# A nanobody against the LytTR domain of MW2284

How does a binder grip a surface where tyrosine rings sit among amides and charges? Rings favor being covered, while polar groups need new partners for the water they lose. That was the problem posed by a patch of strands and loops on the LytTR-type domain of MW2284, an uncharacterized transcriptional regulator from Staphylococcus aureus.

The target: LVGYIDKEIHIINVSDVITFQVINKNVTAITSNQKFKLKLRLYELEKQLPQHFIRISKSEIVNKYYIEKLLLEPNGLIRMYLKDAHYTYSSRRYLKSIKERLSI

The starting nanobody: QVQLVETGGGLVQPGGSLRLSCTASGFTFDEYAMNWVRQAPGKGLEWLSLIFKDGAYTSYADSVKGRFTISRDNAKNTLYLQMNSLQPDDTAVYFCARDRGITGGPFPDYFDHWGQGTQVTVSS

Computed backbone of the complex, before any changes:
Amino acid sequence: LVGYIDKEIHIINVSDVITFQVINKNVTAITSNQKFKLKLRLYELEKQLPQHFIRISKSEIVNKYYIEKLLLEPNGLIRMYLKDAHYTYSSRRYLKSIKERLSI
Amino acid sequence: QVQLVETGGGLVQPGGSLRLSCTASGFTFDEYAMNWVRQAPGKGLEWLSLIFKDGAYTSYADSVKGRFTISRDNAKNTLYLQMNSLQPDDTAVYFCARDRGITGGPFPDYFDHWGQGTQVTVSS
Repeated sequence: LVGYIDKEIHIINVSDVITFQVINKNVTAITSNQKFKLKLRLYELEKQLPQHFIRISKSEIVNKYYIEKLLLEPNGLIRMYLKDAHYTYSSRRYLKSIKERLSI
Repeated sequence: QVQLVETGGGLVQPGGSLRLSCTASGFTFDEYAMNWVRQAPGKGLEWLSLIFKDGAYTSYADSVKGRFTISRDNAKNTLYLQMNSLQPDDTAVYFCARDRGITGGPFPDYFDHWGQGTQVTVSS
């Protein structure tokens, strides 16, 4: 997977990615140490990723192997704690898919 | 207006301890995760620790794990950092910082408000 830091071109090991987020209209791969901009749209990336990457919102795909803890909120959304102090929430639109993919 | 004010910094000998406080105002403190970040002289920002809004989840950078403890008192709108076994390379300006809300992590651009910082100097 090819990612960018300013002008630098980097080869990213997909297994090191904790999450992919849309940040300022850019799809960004987030690892423990770095953020890399991608030249793909999130839906294109979703089609290429291994099965353990789960779309959780309009703007985010998480690596399920880096989910440390899940909490079901009273409003029905899922709070997700990820590796290295990352956290996020699923959107309501994706709850069914997430529950199926995580067997919850 | 959002304000974060750090106190408790100072000069301490190697092996010593300090407790930093960060007093928050101008927002609903218990709705936000809070972080500690430091900047050593001539260096970039280093994220240290996160505590979630209810205090039930904490995380630490490897460099401080086991020595530093983050905590919060939501009734007092105050964030704390207990620092033990301090070493000279812990010398830095220490900042408290608030997450943007829904997502967060150890990158400074996740944080929308910062305190002015408090100096910690570890020297014999």

Every structure and outcome here was computed rather than measured, so even the plausible effects remain predictions. Numbering runs sequentially along each chain, without an antibody scheme. In each round, a script mutated the best design so far, which we will call the reference.

## The CDR3 and CDR1 loops

Round 1 put G104V+Y110Q into CDR3, and the modelled interaction stayed about the same. One mutation added a branched side chain and the other traded a ring for an amide. Neither the starting nanobody nor this variant could be placed reliably on the target, and the start remained the reference.

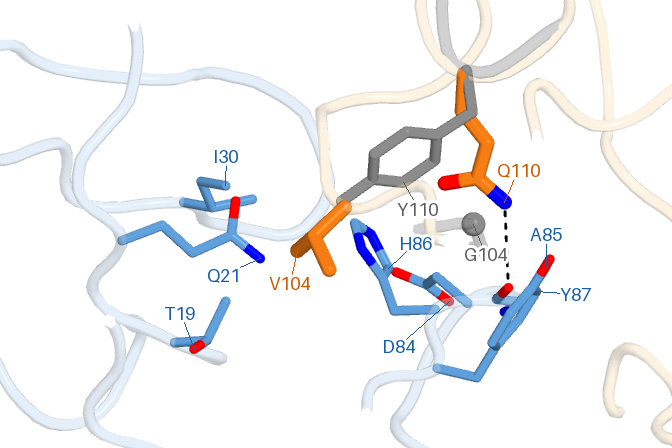
G104V+Y110Q, with the old binder laid onto the new pose, old side chains in gray, new ones in orange, and target residues including Q21, H86 and Y87 in blue. These views use one predicted model apiece and draw its polar contacts as dashes; a bond that most other predictions lack is treated as absent in the text.

With T103S+F107Y, round 2 weakened the modelled interaction. CDR3 lost a methyl group and gained a hydroxyl, but there were no dependable contacts to explain the decline.

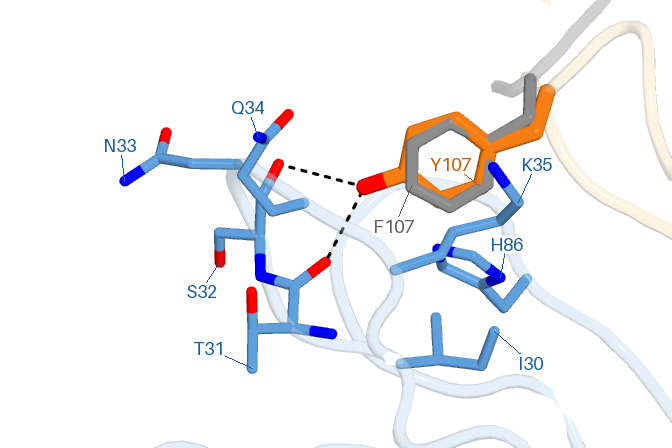
F107Y beside target residues I30 to K35 and H86.

Round 3 tried I102P+F107Y, which made little difference to the predicted interaction. Proline restricts a loop's backbone, yet the placement stayed uncertain, and neither mutation was kept.

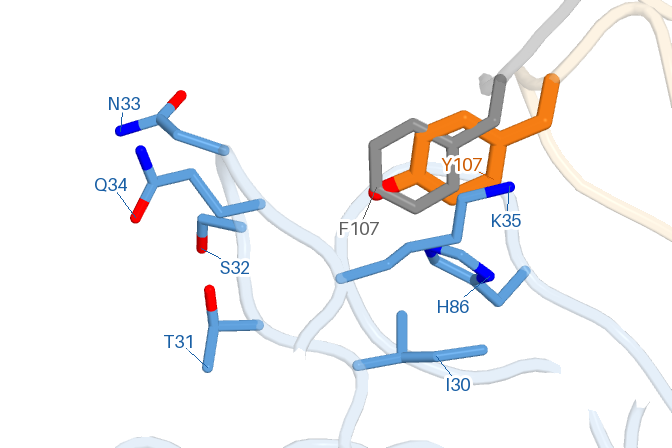
F107Y with target residues including N33, Q34, K35 and H86.

In round 4, A33H+I102F strengthened the modelled interaction and became the reference. Now there was a credible pose to examine. In CDR1, H33 rested against target Y87. In CDR3, F102 lay against target Y89, and their backbones shared a hydrogen bond. Both new side chains offered flat rings, which plausibly suited these tyrosines, although their contributions could not be separated.

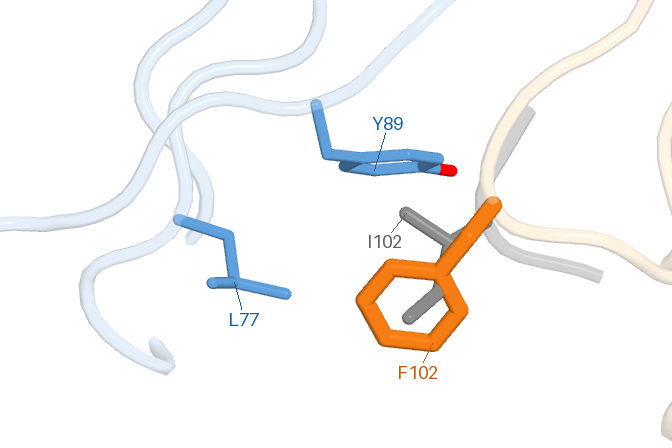
I102F near target L77 and Y89.

## Along the target's strand at H86 to Y89

Round 5 introduced G104M+F107Y, and the modelled interaction became much weaker. In the reference, binder G104 hydrogen-bonded to target Y87, backbone to backbone, while binder F107 nestled against target I30, N33, Q34, K35 and H86. The variant had no reliable placement. Methionine may have crowded the backbone pairing, or the added hydroxyl may have fitted poorly.

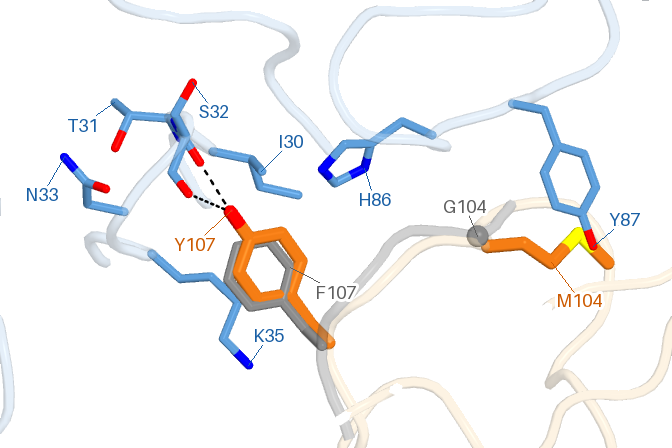
G104M+F107Y with target residues including I30, K35, H86 and Y87.

G104L+P106N, in round 6, also left the predicted interaction far weaker. Binder P106 had leaned on target H86, next to the glycine's hydrogen bond, and now the pose was uncertain. Glycine permits unusual backbone angles and proline fixes a bend, so replacing them perhaps reshaped the loop.

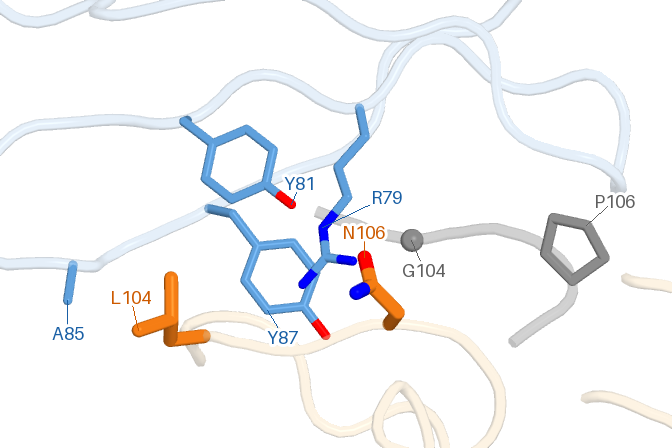
G104L+P106N near target R79, Y81, A85 and Y87, with the old binder superimposed.

Round 7 brought D30S+T103S and a slightly stronger modelled interaction, so both were carried forward. Position 30 in CDR1 made no lasting contact before or after. Binder S103 still touched target T88, but lacked the hydrogen bond that threonine had made to it. These contacts did not explain the small gain, and T103S had accompanied a decline in round 2, in a different background.

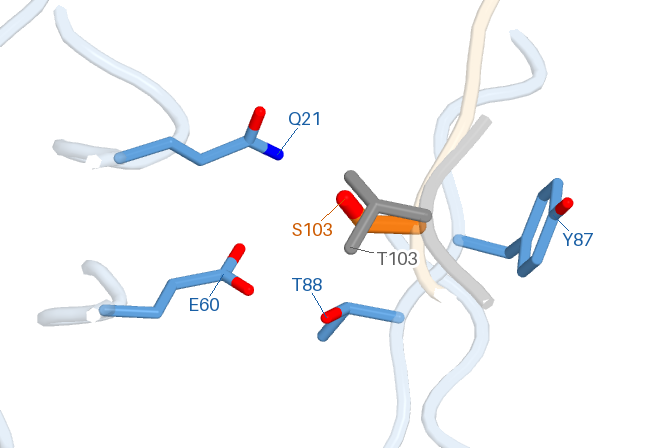
T103S among target Q21, E60, Y87 and T88.

## CDR2 and the flanks of CDR3

For round 8 the mutations were A56S+Y57P+F111L; the modelled interaction grew much stronger, making this the reference. In CDR2, S56 grazed target R79 and Y81, where alanine had made no persistent contact. P57 sat against target Y81, as tyrosine had. Position 111 in CDR3 had no stable target partner either way. Such modest contact changes hardly accounted for the gain. Proline may have steadied CDR2, or leucine may have adjusted the base of CDR3.

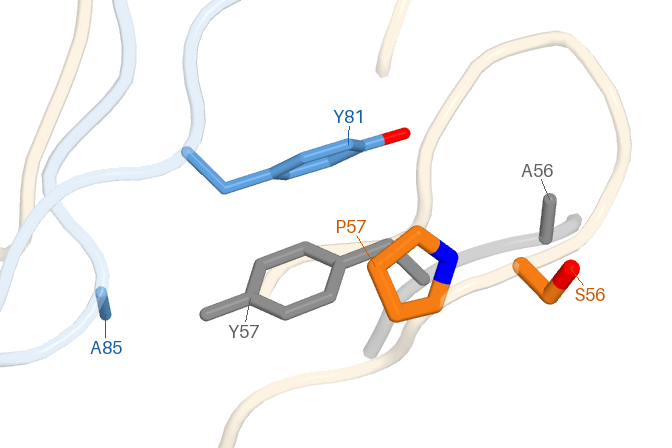
A56S+Y57P beside target Y81 and A85.

Round 9 tested F102Q+Y110I, which sharply weakened the predicted interaction. Binder F102 had paired its backbone with target Y89, and binder Y110 had hydrogen-bonded to target Q21. No trustworthy pose remained. Isoleucine's side chain cannot form hydrogen bonds, which offered one explanation. Glutamine retains the backbone groups, so any harm at 102 was probably less direct.

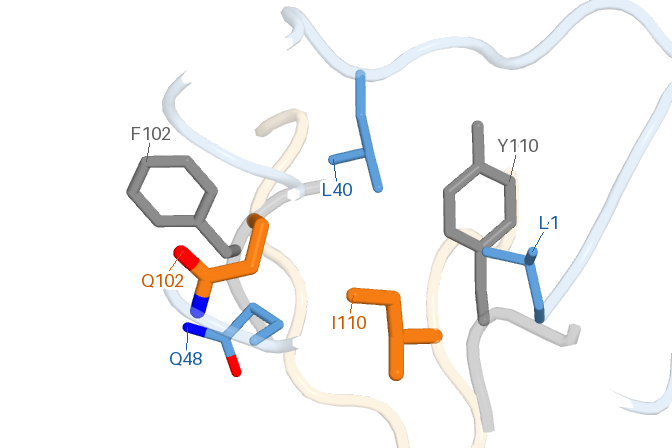
F102Q+Y110I with target L1, L40 and Q48, the old binder overlaid on the new pose.

After S56L+Y110A in round 10, the modelled interaction was much weaker, though the pose could still be read. Binder L56 gained a backbone hydrogen bond to target R79, while A110 lost the link to target Q21. Elsewhere, binder P106 came away from target A85, and binder K53 no longer sat near the like charge of R79. The losses in CDR3 may have outweighed the apparent gains in CDR2, though leucine could have carried its own cost.

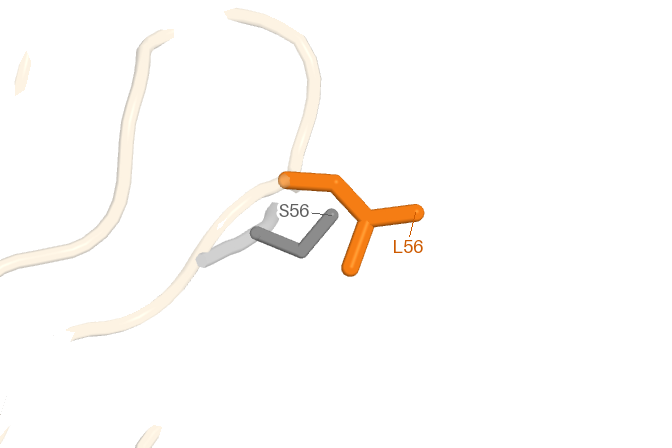
S56L, with no target residue near enough to draw.

## Around the target's K35, H86 and Y87

Round 11 combined D99L+F107S+Y110S, and the predicted interaction weakened greatly. Binder D99 had both touched and hydrogen-bonded to target Y87, F107 had covered target N33, Q34, K35 and H86, and Y110 had reached target Q21. Leucine lacks aspartate's acceptor oxygens, and serine is far shorter than either ring, which could explain why the nanobody no longer settled into a clear position.

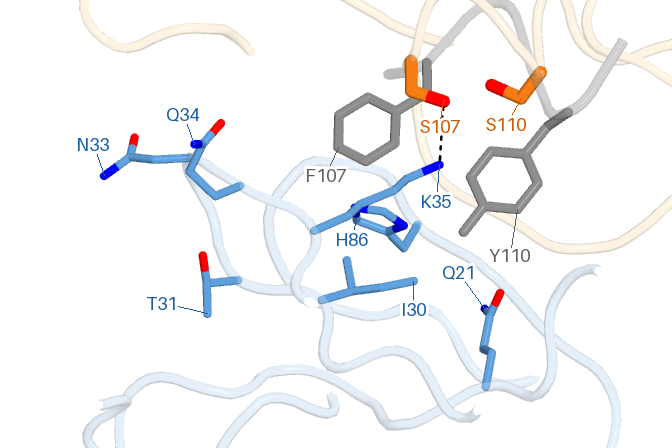
F107S+Y110S with target residues including Q21, N33, K35 and H86.

H33W+G104E+F107N followed in round 12, giving a far weaker modelled interaction and an unresolved pose. In the reference, binder H33 lay against target Y87 and hydrogen-bonded to target Y89. Tryptophan may have been too large for that role. Glutamate also put a charge at the backbone pairing, and asparagine removed the ring at 107, so no single cause stood out.

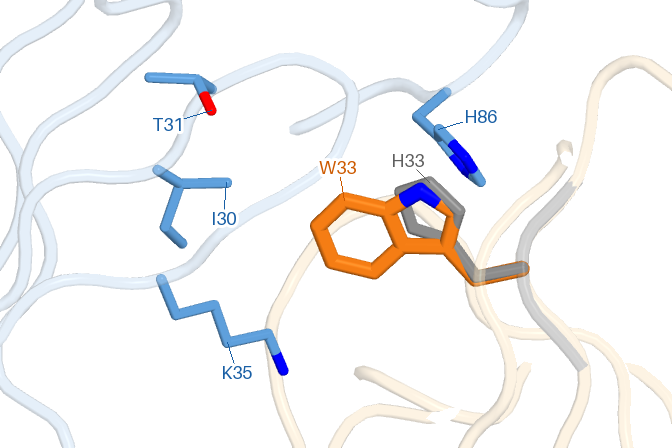
H33W near target I30, T31, K35 and H86, with the old binder superimposed.

In round 13, G104Y+G105S+Y110N made the modelled interaction much weaker. Binder G105 had only brushed target A85 and H86, beside the bond from G104 to target Y87. The variant could not be positioned with confidence. Side chains on these glycines might have obstructed the close approach, and asparagine might have fallen short of target Q21.

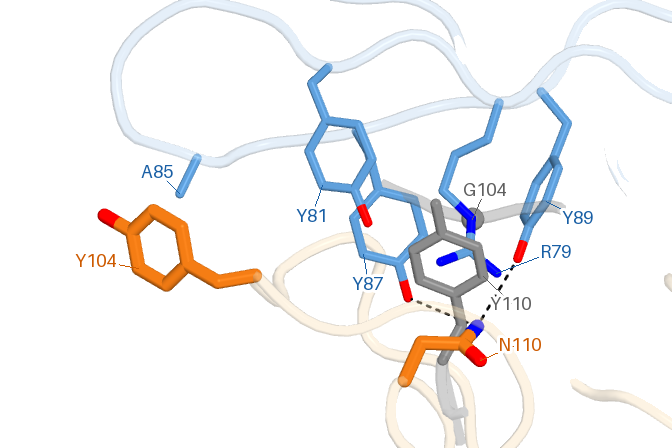
G104Y+Y110N with target R79, Y81, A85, Y87 and Y89, the old binder overlaid.

## The target's E73, R79 and Y81

Round 14 made the mutations F52T+K53Y+F102I, and the computed interaction came out far weaker. In CDR2, F52 had contacted target R79, Y81 and Y87, while K53 had formed a salt bridge with target E73 despite lying near the positive R79. Afterward there was no dependable pose. Losing the ring and the bridge plausibly cost more than any relief of repulsion, though the return to isoleucine at 102 may also have mattered.

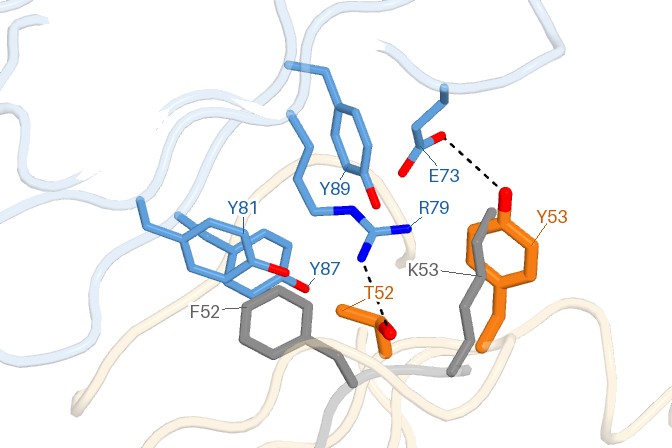
F52T+K53Y among target E73, R79, Y81, Y87 and Y89.

With P57I+F107K, round 15 greatly weakened the modelled interaction. Binder P57 had rested on target Y81, and binder F107 on the patch around target K35; the variant's placement was unclear. Isoleucine may have loosened CDR2, and lysine may have been repelled by K35.

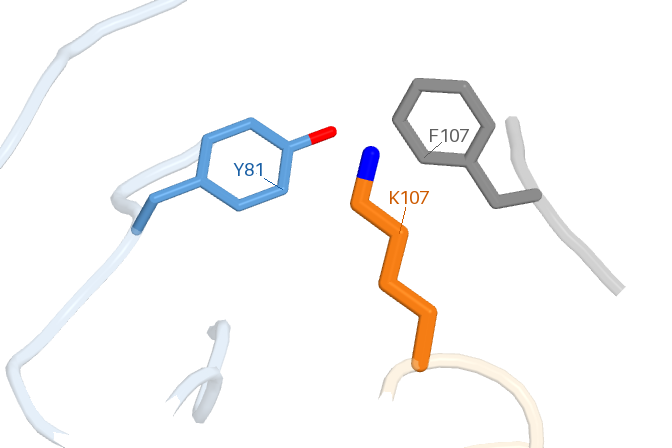
F107K and target Y81, with the old binder laid onto the new pose.

## The tip of CDR3

Round 16 tried G104Y+P106T, and a much weaker predicted interaction resulted. The glycine had bonded to the backbone of target Y87, and the proline had lain against target A85 and H86. As in round 6, replacing both left no convincing pose, again suggesting that the turn's shape mattered.

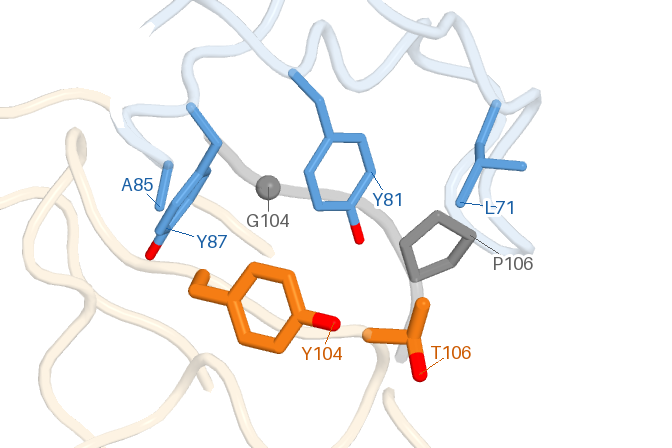
G104Y+P106T near target L71, Y81, A85 and Y87, the old binder overlaid.

S103T+G105S, in round 17, left the modelled interaction far weaker. Binder S103 had met target T88, and G105 had skimmed target A85 and H86, but these small additions made the pose unreliable. Threonine had been compatible with binding in the round 4 model, so suspicion fell more on losing the glycine, although that mutation was never tested alone.

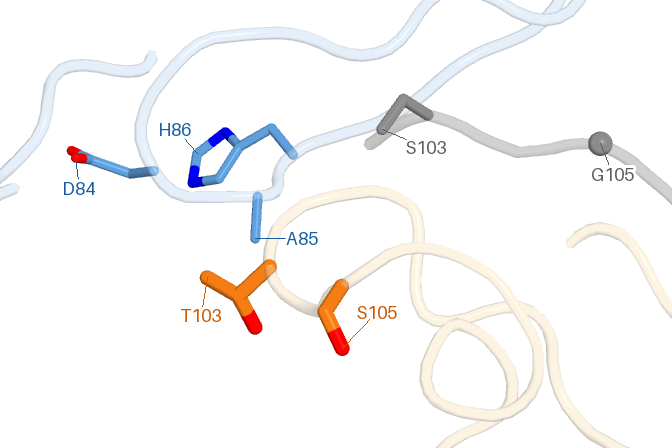
S103T+G105S beside target D84, A85 and H86, with the old binder superimposed.

## The whole interface

The best design came from round 8 and carried D30S+A33H+A56S+Y57P+I102F+T103S+F111L. Its modelled interaction was much stronger than that of the start, with moderate confidence in the predicted interface.

Its sequence: QVQLVETGGGLVQPGGSLRLSCTASGFTFSEYHMNWVRQAPGKGLEWLSLIFKDGSPTSYADSVKGRFTISRDNAKNTLYLQMNSLQPDDTAVYFCARDRGFSGGPFPDYLDHWGQGTQVTVSS

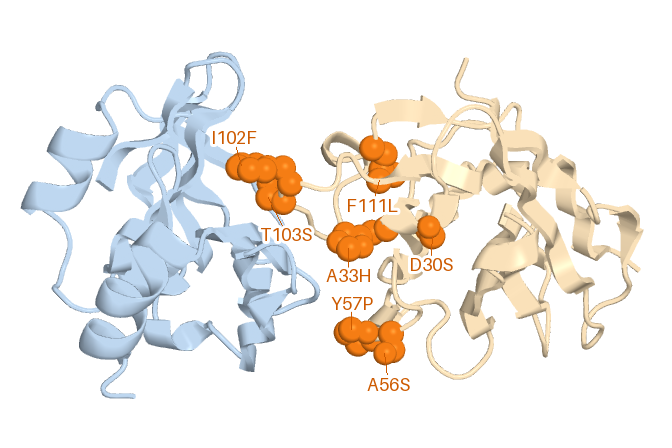
The final complex, with the target in pale blue, the binder in pale orange and side chains that differ from the start as orange spheres.

So what did this target want? The predictions favored a CDR3 whose backbone paired with a target strand, F102 with target Y89 and G104 with target Y87. That pairing came with a small residue at 103, a glycine-glycine-proline turn at 104 to 106, and a nonpolar ring at 107. Polar binder side chains flanked it: D99 bonded to target Y87, Y110 to target Q21, and the unmutated D109 formed a salt bridge with target K35.

Beyond CDR3, the favored design set H33, L50, F52 and P57 against the target's tyrosines and framework W47 against target A85. Binder K53 and D54 met the opposite charges of target E73 and R79.

Once that pose was established, the predictions disfavored adding side chains to the turn's glycines, replacing P106, or exchanging the rings at 52, 102, 107 and 110. Those warnings all came from combined mutations, so they apply best as a pattern: keep the turn compact, the target's tyrosines covered and the surrounding polar groups paired.